# Mutational analysis of a nanobody designed against dTDP-fucosamine acetyltransferase

The surface of dTDP-fucosamine acetyltransferase covered by this nanobody comprises a polar helix end, a set of strands bearing two arginines, and the C-terminal tail with a helix beside it. The binder meets it with framework residues and two of its complementarity-determining loops, CDR2 and CDR3.

Target sequence: MKSVIVRPFENSDLADAAAALVDVHATDGYPVEGVDEPETWLRSADVIAAWVGEVDGAVVGHVAIMRPHGEDAVSLWMQQSGDKEDQIAVLARLFVVKSARKHAVGERLMQAAMSYAEEHGLRLVLDVMTKDIAAMRLYERLGWREIGQAPHHYGSGQSIDAVCYVAPSS

Starting nanobody: QVQLQESGGGLVQAGGSLRLSCAASGSISSPAIYTWYRQAPGKQREWVATMQFNGRKNYASSVEGRFTLSRDNAKNTVYLQMNSLKPEDTAVYYCNLEEKRRNYWGQGTQVTVSS

Here is the predicted structure of the unmutated complex.
């Protein structure tokens, strides 16, 4: 019997979440920046809150919401809504290992983050690469909507096509 | 179930005007936010203007001063008055209605501005 749990991230989860990230990179190439320093990639002073997904006690997924630092999705939403930057947070670092994707872990992670944002008066935005059709379908199923397109920048002047979304209002 | 219908598109010479309508049919049970986007062939979707529930209006810099939003609450309709049209305004214009936890899109209306 498989147990699926989504719960707040704890510091003790860092190593297991980093291992899951390495697995995701091996299967999907996410993150495009690479996984040379996976714990460093997951740890940031900008994280407001984060969650892990577990299947049978194993960490298989992660999501975070982050304070804005000039992301294109934030700028697009501020422009369109007139909201101030402190009313906005960025949903980021969503991943689920391939073997766990049949258990709706990604959807449950998104719902946890969305519930937190609602409780704290934050409007969530995100960007996603246009090649990630499954993620885009998930966001749209959860009521997110496209607000614009902007390249996702990485490395030394590298970029990839991305779409920006805003979470539904509450 | 809410359905949106855009109308008012067409062919117009540069410097001309058009008024687009976004009419919502069905039950709207909560405050609604209307947003106009546009997309030209081979280009990315572009935000044009937003009408907030409280009547606050925001415009993209490329259209500010030329485009004006208005609302008729009795008809559940938002209008986009487009003046001083330029060839670069040529696009399919889409209306989005955000109602609590739901987004609705219309089919789009073509605007073509000839020089």
């Amino acid at each position: 019997m498989k147990s699926v749990i989504v719960r707040p991230f704890e510091n003790s989860d860092l190593a297991d979440a980093a291992a899951a990230l390495v697995d995701v990179h091996a299967t999907d190439g996410y993150p495009v920046e690479g996984v040379d320093e996976p714990e460093t990639w997951l740890r940031s002073a900008d994280v407001i809150a984060a969650w892990v997904g577990e299947v049978d006690g194993a960490v298989v997924g992660h999501v975070a919401i982050m304070r804005p630092h000039g992301e294109d999705a934030v700028s697009l939403w501020m422009q369109q809504s007139g909201d101030k930057e402190d009313q906005i947070a960025v949903l980021a670092r969503l991943f689920v290992v391939k073997s766990a994707r049949k258990h709706a872990v990604g959807e449950r992670l998104m719902q946890a983050a969305m519930s937190y944002a609602e409780e704290h008066g934050l409007r969530l935005v995100l960007d996603v690469m246009t090649k990630d059709i499954a993620a885009m379908r998930l966001y749209e199923r959860l009521g997110w909507r496209e607000i614009g397109q902007a390249p996702h920048h990485y490395g030394s002047g590298q970029s990839i096509d991305a779409v920006c979304y805003v979470a539904p209002s509450s | 179930q809410v359905q949106l219908q855009e109308s008012g598109g067409g062919l117009v010479q540069a410097g001309g005007s058009l008024r687009l309508s976004c009419a919502a049919s069905g039950s709207i049970s909560s405050p609604a936010i209307y947003t106009w986007y546009r997309q030209a062939p081979g280009k990315q979707r572009e935000w044009v203007a937003t009408m907030q529930f409280n009547g606050r209006k925001n415009y993209a810099s490329s259209v500010e001063g030329r485009f004006t939003l208005s609302r008729d609450n009795a008809k559940n309709t938002v209008y986009l008055q487009m003046n001083s049209l330029k060839p670069e305004d040529t696009a399919v214009y889409y209306c989005n209605l955000e109602e609590k936890r739901r987004n609705y899109w219309g089919q789009g209306t073509q605007v073509t501005v000839s020089s």

Numbering is sequential along each chain and follows no antibody scheme. Every structure and effect described here is a computational prediction, with no laboratory measurement behind it. Each candidate is made from, and compared with, the best design so far, termed the reference.

(1) T35I replaces a CDR1 threonine that only grazes target Arg145. Given this mutation, the candidate is expected to fall short of the reference in binding. No reliable pose emerges, and so marginal an original contact does not explain the loss.

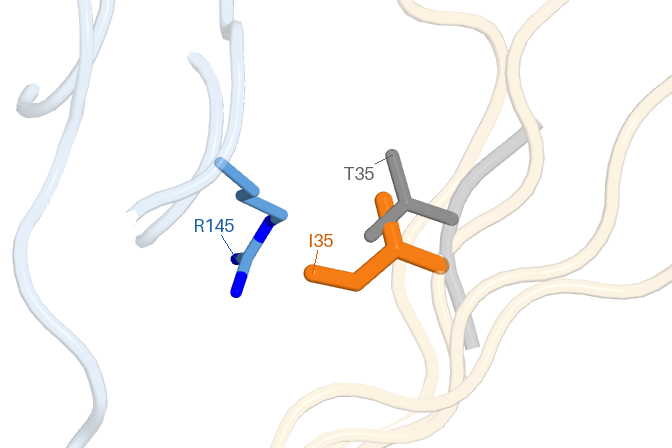
T35I beside target Arg145, with the old side chain in gray, the new one in orange and the target in blue. Throughout, dashed lines are the polar contacts of just the one model drawn; only those that persist from model to model count as bonds in the text.

(2) E98F replaces a CDR3 glutamate that forms salt bridges with target Arg123 and Arg145 and hydrogen bonds with Ser169. The mutation severely hurts predicted binding. The binder can no longer be placed with confidence, probably because a phenyl ring offers the arginines no countercharge.

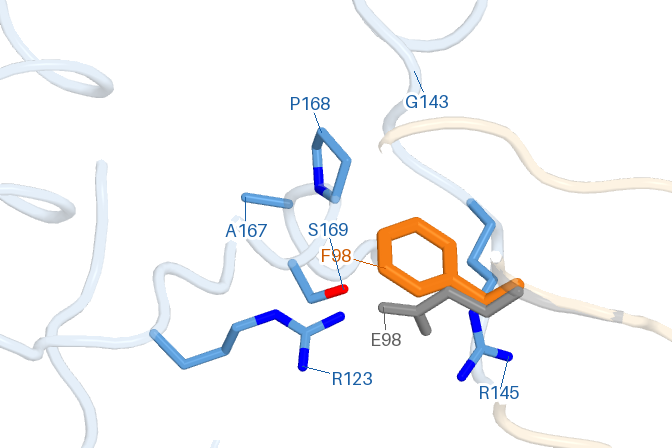
E98F laid onto the earlier pose, near target Arg123, Arg145 and Ser169.

(3) R101H alters a CDR3 arginine that forms a salt bridge with target Glu118 and pairs backbone to backbone with Ser169. If this mutation is made, predicted binding goes up, and the candidate becomes the reference. Histidine gives up the salt bridge but keeps the backbone pairing, adds another hydrogen bond to the Ser169 backbone and rests against Ser170. A closer fit to the target's tail may outweigh the hydrogen bonds lost at binder Glu98 and Asn103.

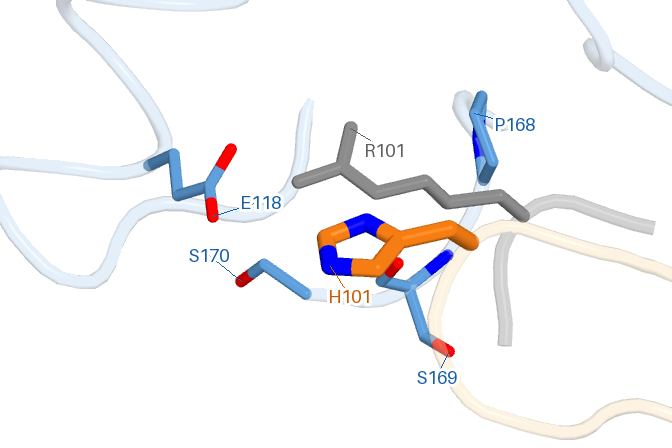
R101H with target Glu118, Ser169 and Ser170.

(4) E99Q neutralizes a CDR3 glutamate whose backbone hydrogen-bonds to target Ser169. When it is introduced into the reference, modelled binding is weakened. Gln99 has no lasting contact with the target, and although some contacts form elsewhere, binder Tyr37 and Lys100 lose their packing on target Ile147 and Ser170, respectively. The glutamate may act indirectly, by shaping the loop.

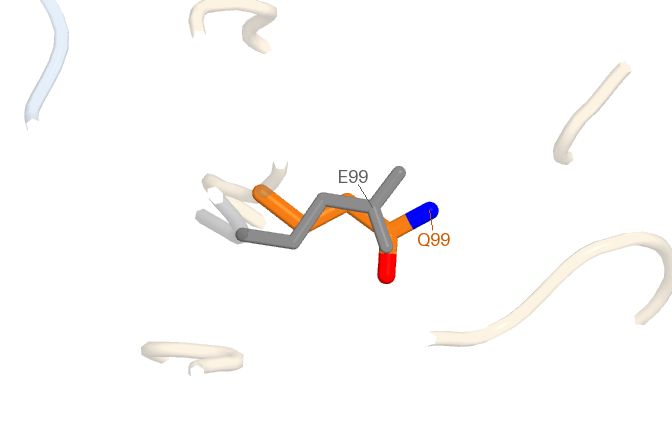
E99Q, with no target residue close enough to be drawn.

(5) N103L replaces a CDR3 asparagine that hydrogen-bonds to the backbone of target Gly143 and lies against Arg145. Given leucine, the candidate is expected to fall far short of the reference in binding. No dependable bound arrangement is found. Leucine presumably forfeits the hydrogen bond without supplying enough packing in return.

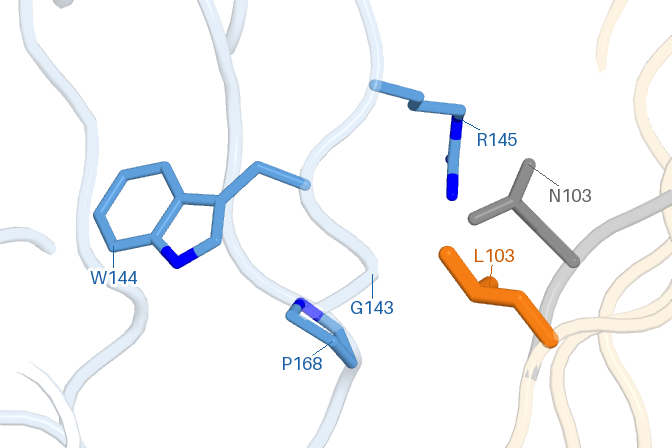
N103L with target Gly143, Trp144, Arg145 and Pro168.

(6) Consider N58M, at a CDR2 asparagine that hydrogen-bonds to the backbone of target Gln80. It makes little difference to predicted binding, and the reference stands. Methionine lies against target Ser81 instead, which suggests a roughly even exchange of a polar contact for a packing one.

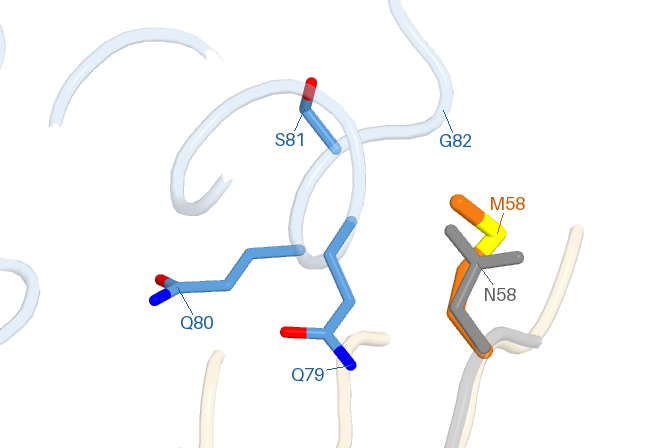
N58M beside target Gln79 to Gly82.

(7) E99D shortens the binder glutamate whose main chain bonds to target Ser169. If this mutation is made, predicted binding goes down. Asp99 makes no persistent contact, and binder His101 loses its backbone pairing with Ser169. Since glutamine preserves length and aspartate preserves charge, the loop appears to benefit from having both.

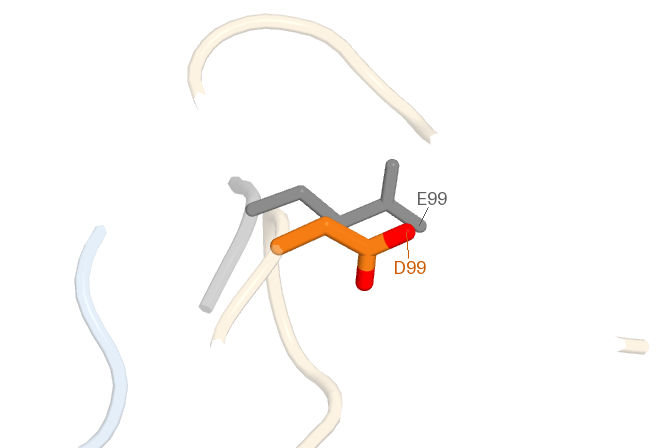
E99D, with no target residue near enough to show.

(8) N103D puts a charge on the binder side chain that touches target Gly143 and Arg145. When it is introduced, computed binding is greatly weakened, and the pose becomes uncertain. An acid might seem suited to a neighbouring arginine, but aspartate lacks the amide group that probably donates a hydrogen bond to the Gly143 carbonyl.

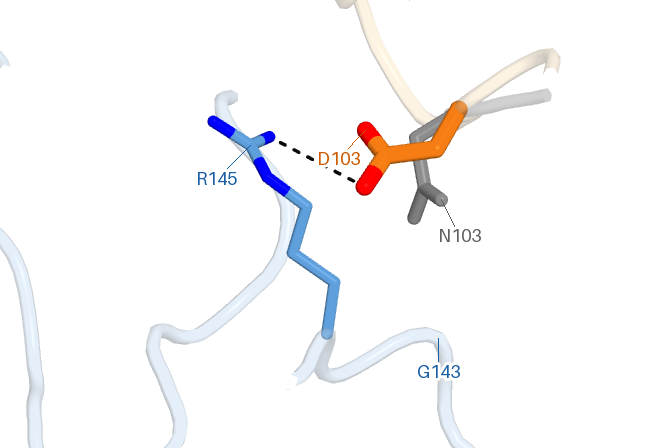
N103D with target Gly143 and Arg145.

(9) N103T exchanges the same asparagine, bonded to target Gly143, for a shorter, branched polar residue. Given threonine, binding is expected to fall well below that of the reference. The complex has no trustworthy geometry. Polarity alone seems insufficient, perhaps because the hydroxyl cannot reach as far as the amide.

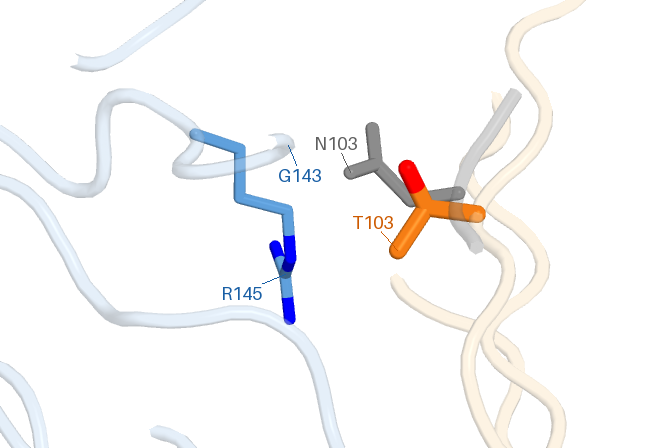
N103T beside target Gly143 and Arg145.

(10) Consider E98K, which reverses the charge of the binder residue paired with target Arg123 and Arg145. It badly hurts predicted binding. No convincing pose remains, as would be expected if repulsion replaces the attraction to these arginines.

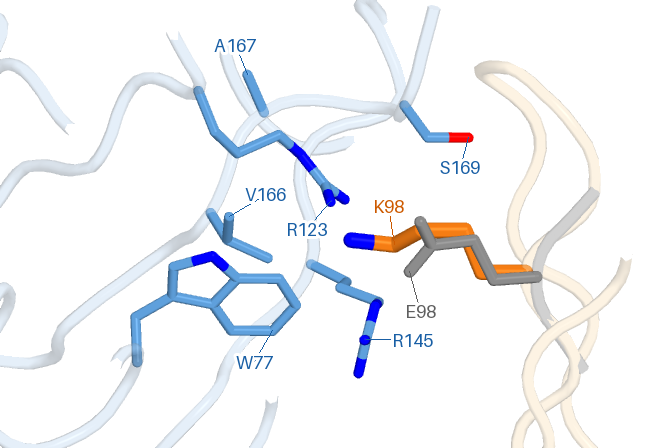
E98K superimposed on the earlier pose, near target Arg123, Arg145 and Ser169.

(11) H101E replaces the binder histidine that bonds to target Ser169 and rests on Ser170. If glutamate is placed here, predicted binding drops sharply. The binder's position is unresolved, but repulsion from target Glu118, the partner of the original arginine, is a plausible cause.

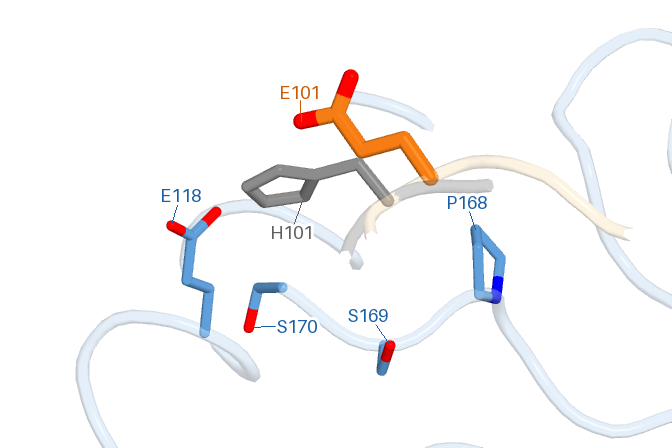
H101E with target Glu118, Ser169 and Ser170.

(12) H101W enlarges the ring that lies along target Ser169 and Ser170. When it is introduced into the reference, modelled binding is weakened. Tryptophan retains the backbone pairing and contacts target Glu118, Ser169 and Ser170, but binder Tyr37, Glu98 and Lys100 each lose packing. Its bulk may shift the interface at a cost that new contacts elsewhere do not repay.

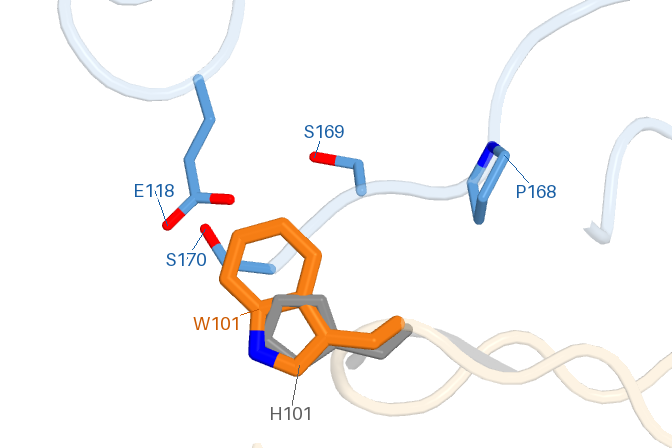
H101W beside target Glu118, Ser169 and Ser170.

(13) N54D, N58M, H101L and N103F are made together. In the reference, binder Asn54 has no stable contact, Asn58 bonds to target Gln80, His101 engages Ser169 and Ser170, and Asn103 touches Gly143 and Arg145. Given these mutations, the candidate is expected to surpass the reference in binding, and all four are carried forward. Asp54 remains out of steady contact, Met58 lies against target Ser81 and Gly82, and Leu101 against Glu118, Ser169 and Ser170. Phe103 spreads across target Trp144, Arg145, Val166, Ala167 and Pro168. Binder Tyr37 and Trp105 now press on Arg145, while Glu98 loses its salt bridge to that residue and regains a bond to the Ser169 backbone. Covering a largely nonpolar patch with a phenyl ring could compensate for the lost asparagine bond, but the gain cannot be assigned to any one mutation.

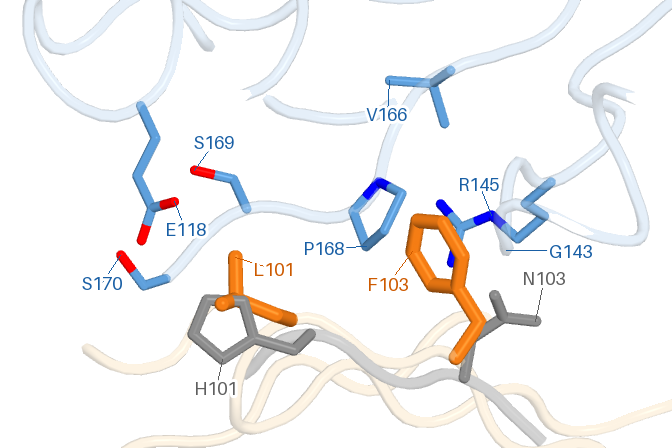
N103F and H101L with target residues including Glu118, Arg145, Val166, Pro168 and Ser169.

(14) Consider F103I, which replaces the binder ring spanning target Trp144, Arg145 and Val166 to Pro168. It greatly hurts predicted binding. Isoleucine reaches only Arg145 and Pro168, and binder Tyr37 and Leu101 also lose packing, although the salt bridge from Glu98 to target Arg145 returns. The patch seems to require breadth as well as hydrophobicity.

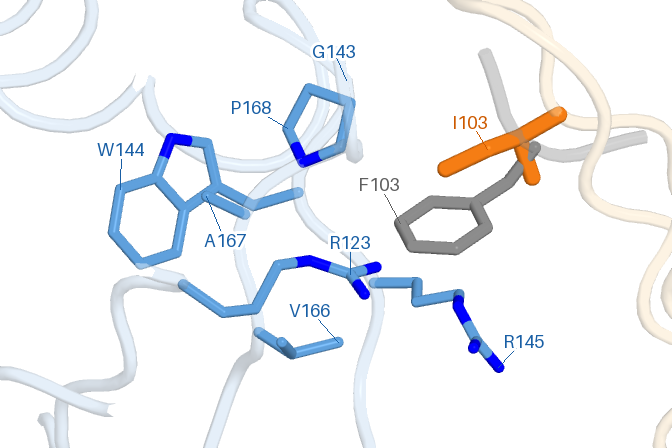
F103I with target Gly143 to Arg145 and Val166 to Pro168.

(15) P31N replaces a CDR1 proline that has no sustained contact with the target. If this mutation is made, predicted binding goes up, and the candidate becomes the reference. Asn31 has no such contact either, so the interface offers no explanation, though a change in loop conformation is possible.

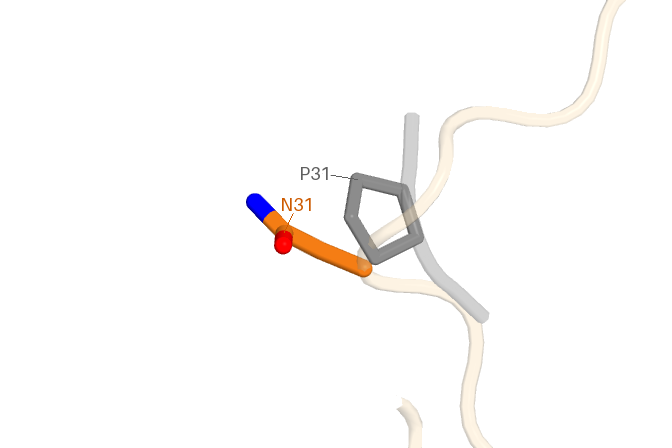
P31N, with no target residue within drawing distance.

(16) F103H puts a smaller, polar ring in place of the phenylalanine covering target Trp144, Arg145 and Val166 to Pro168. When it is introduced, computed binding is greatly weakened. Histidine touches Gly143 and Arg145 and bonds to the Trp144 backbone, but no longer packs against Val166 to Pro168. Binder Arg45 and Glu98 also lose hydrogen bonds to the target backbone. The new polar bond apparently cannot replace broad nonpolar contact.

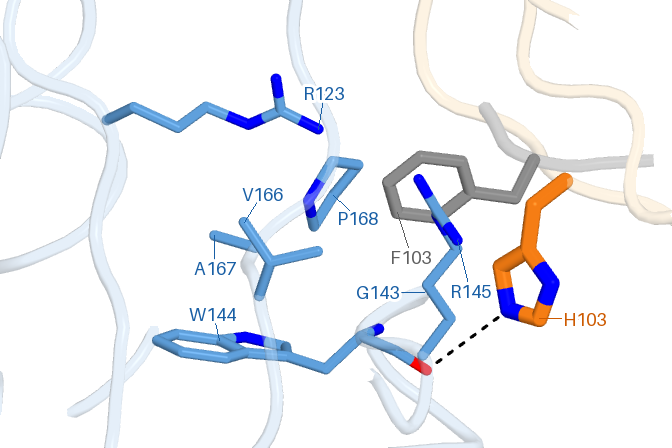
F103H beside target Gly143 to Arg145 and Val166 to Pro168.

(17) E98Q neutralizes the binder glutamate that now pairs with target Arg123 and bonds to the Ser169 backbone. Given glutamine, the candidate is expected to fall far short of the reference in binding. It yields no reliable pose. Because the side chain's size is nearly unchanged, the missing charge is the likeliest cause.

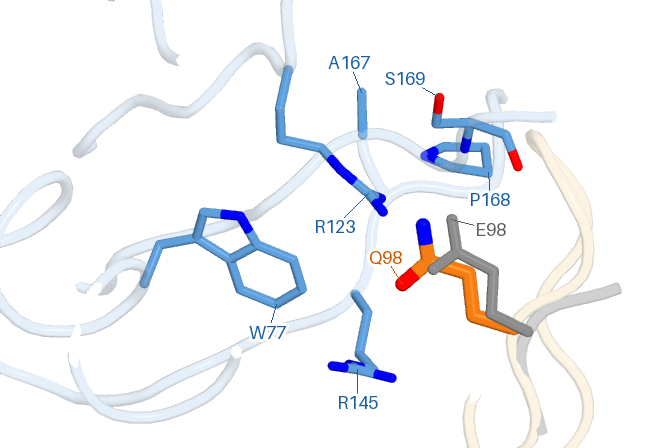
E98Q laid onto the earlier pose, near target Arg123, Arg145 and Ser169.

The best design overall is candidate 15, which differs from the start by P31N, N54D, N58M, R101L and N103F. Its interface is modelled with confidence, and its predicted binding is far better than that of the starting nanobody.

Final sequence: QVQLQESGGGLVQAGGSLRLSCAASGSISSNAIYTWYRQAPGKQREWVATMQFDGRKMYASSVEGRFTLSRDNAKNTVYLQMNSLKPEDTAVYYCNLEEKLRFYWGQGTQVTVSS

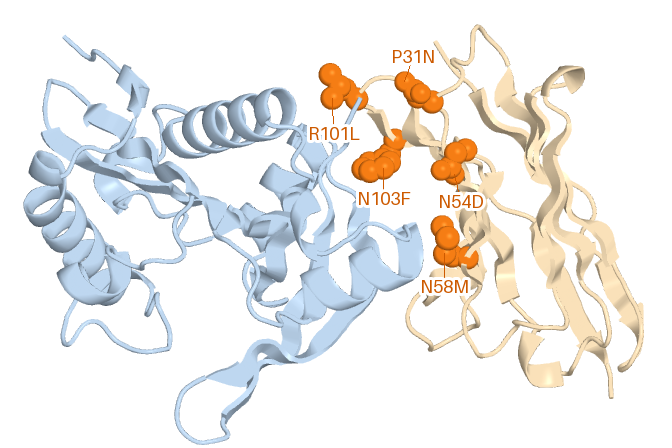
The final complex, with the target in pale blue, the binder in pale orange and side chains that differ from the start as orange spheres.

Against this target, the predictions favor a CDR3 that combines charge pairing with aromatic packing. Binder position 98 calls for glutamate facing target Arg123, since aromatic, amide and basic replacements all cost heavily. In the final setting, position 103 favors phenylalanine across target Trp144, Arg145 and Val166 to Pro168. Isoleucine and histidine are poor substitutes for it, as leucine, aspartate and threonine are for the earlier asparagine. Position 101 pairs with the backbone of target Ser169 and suits a medium-sized side chain, histidine or, alongside the accompanying mutations, leucine. Tryptophan and especially glutamate are best avoided there.

Around this core, the predictions favor retaining binder Thr35 and Glu99 and placing asparagine at position 31, although these residues touch the target little or not at all. Position 58 accepts asparagine or methionine. The remaining modelled contacts are untested by mutation: binder Tyr37, Asn96 and Trp105 surround target Arg145, binder Trp47, Thr50 and Gln52 hold the helix end at Gln79 to Ser81, and binder Gln44 and Arg45 hydrogen-bond to target Gln149 and the Glu146 backbone, respectively.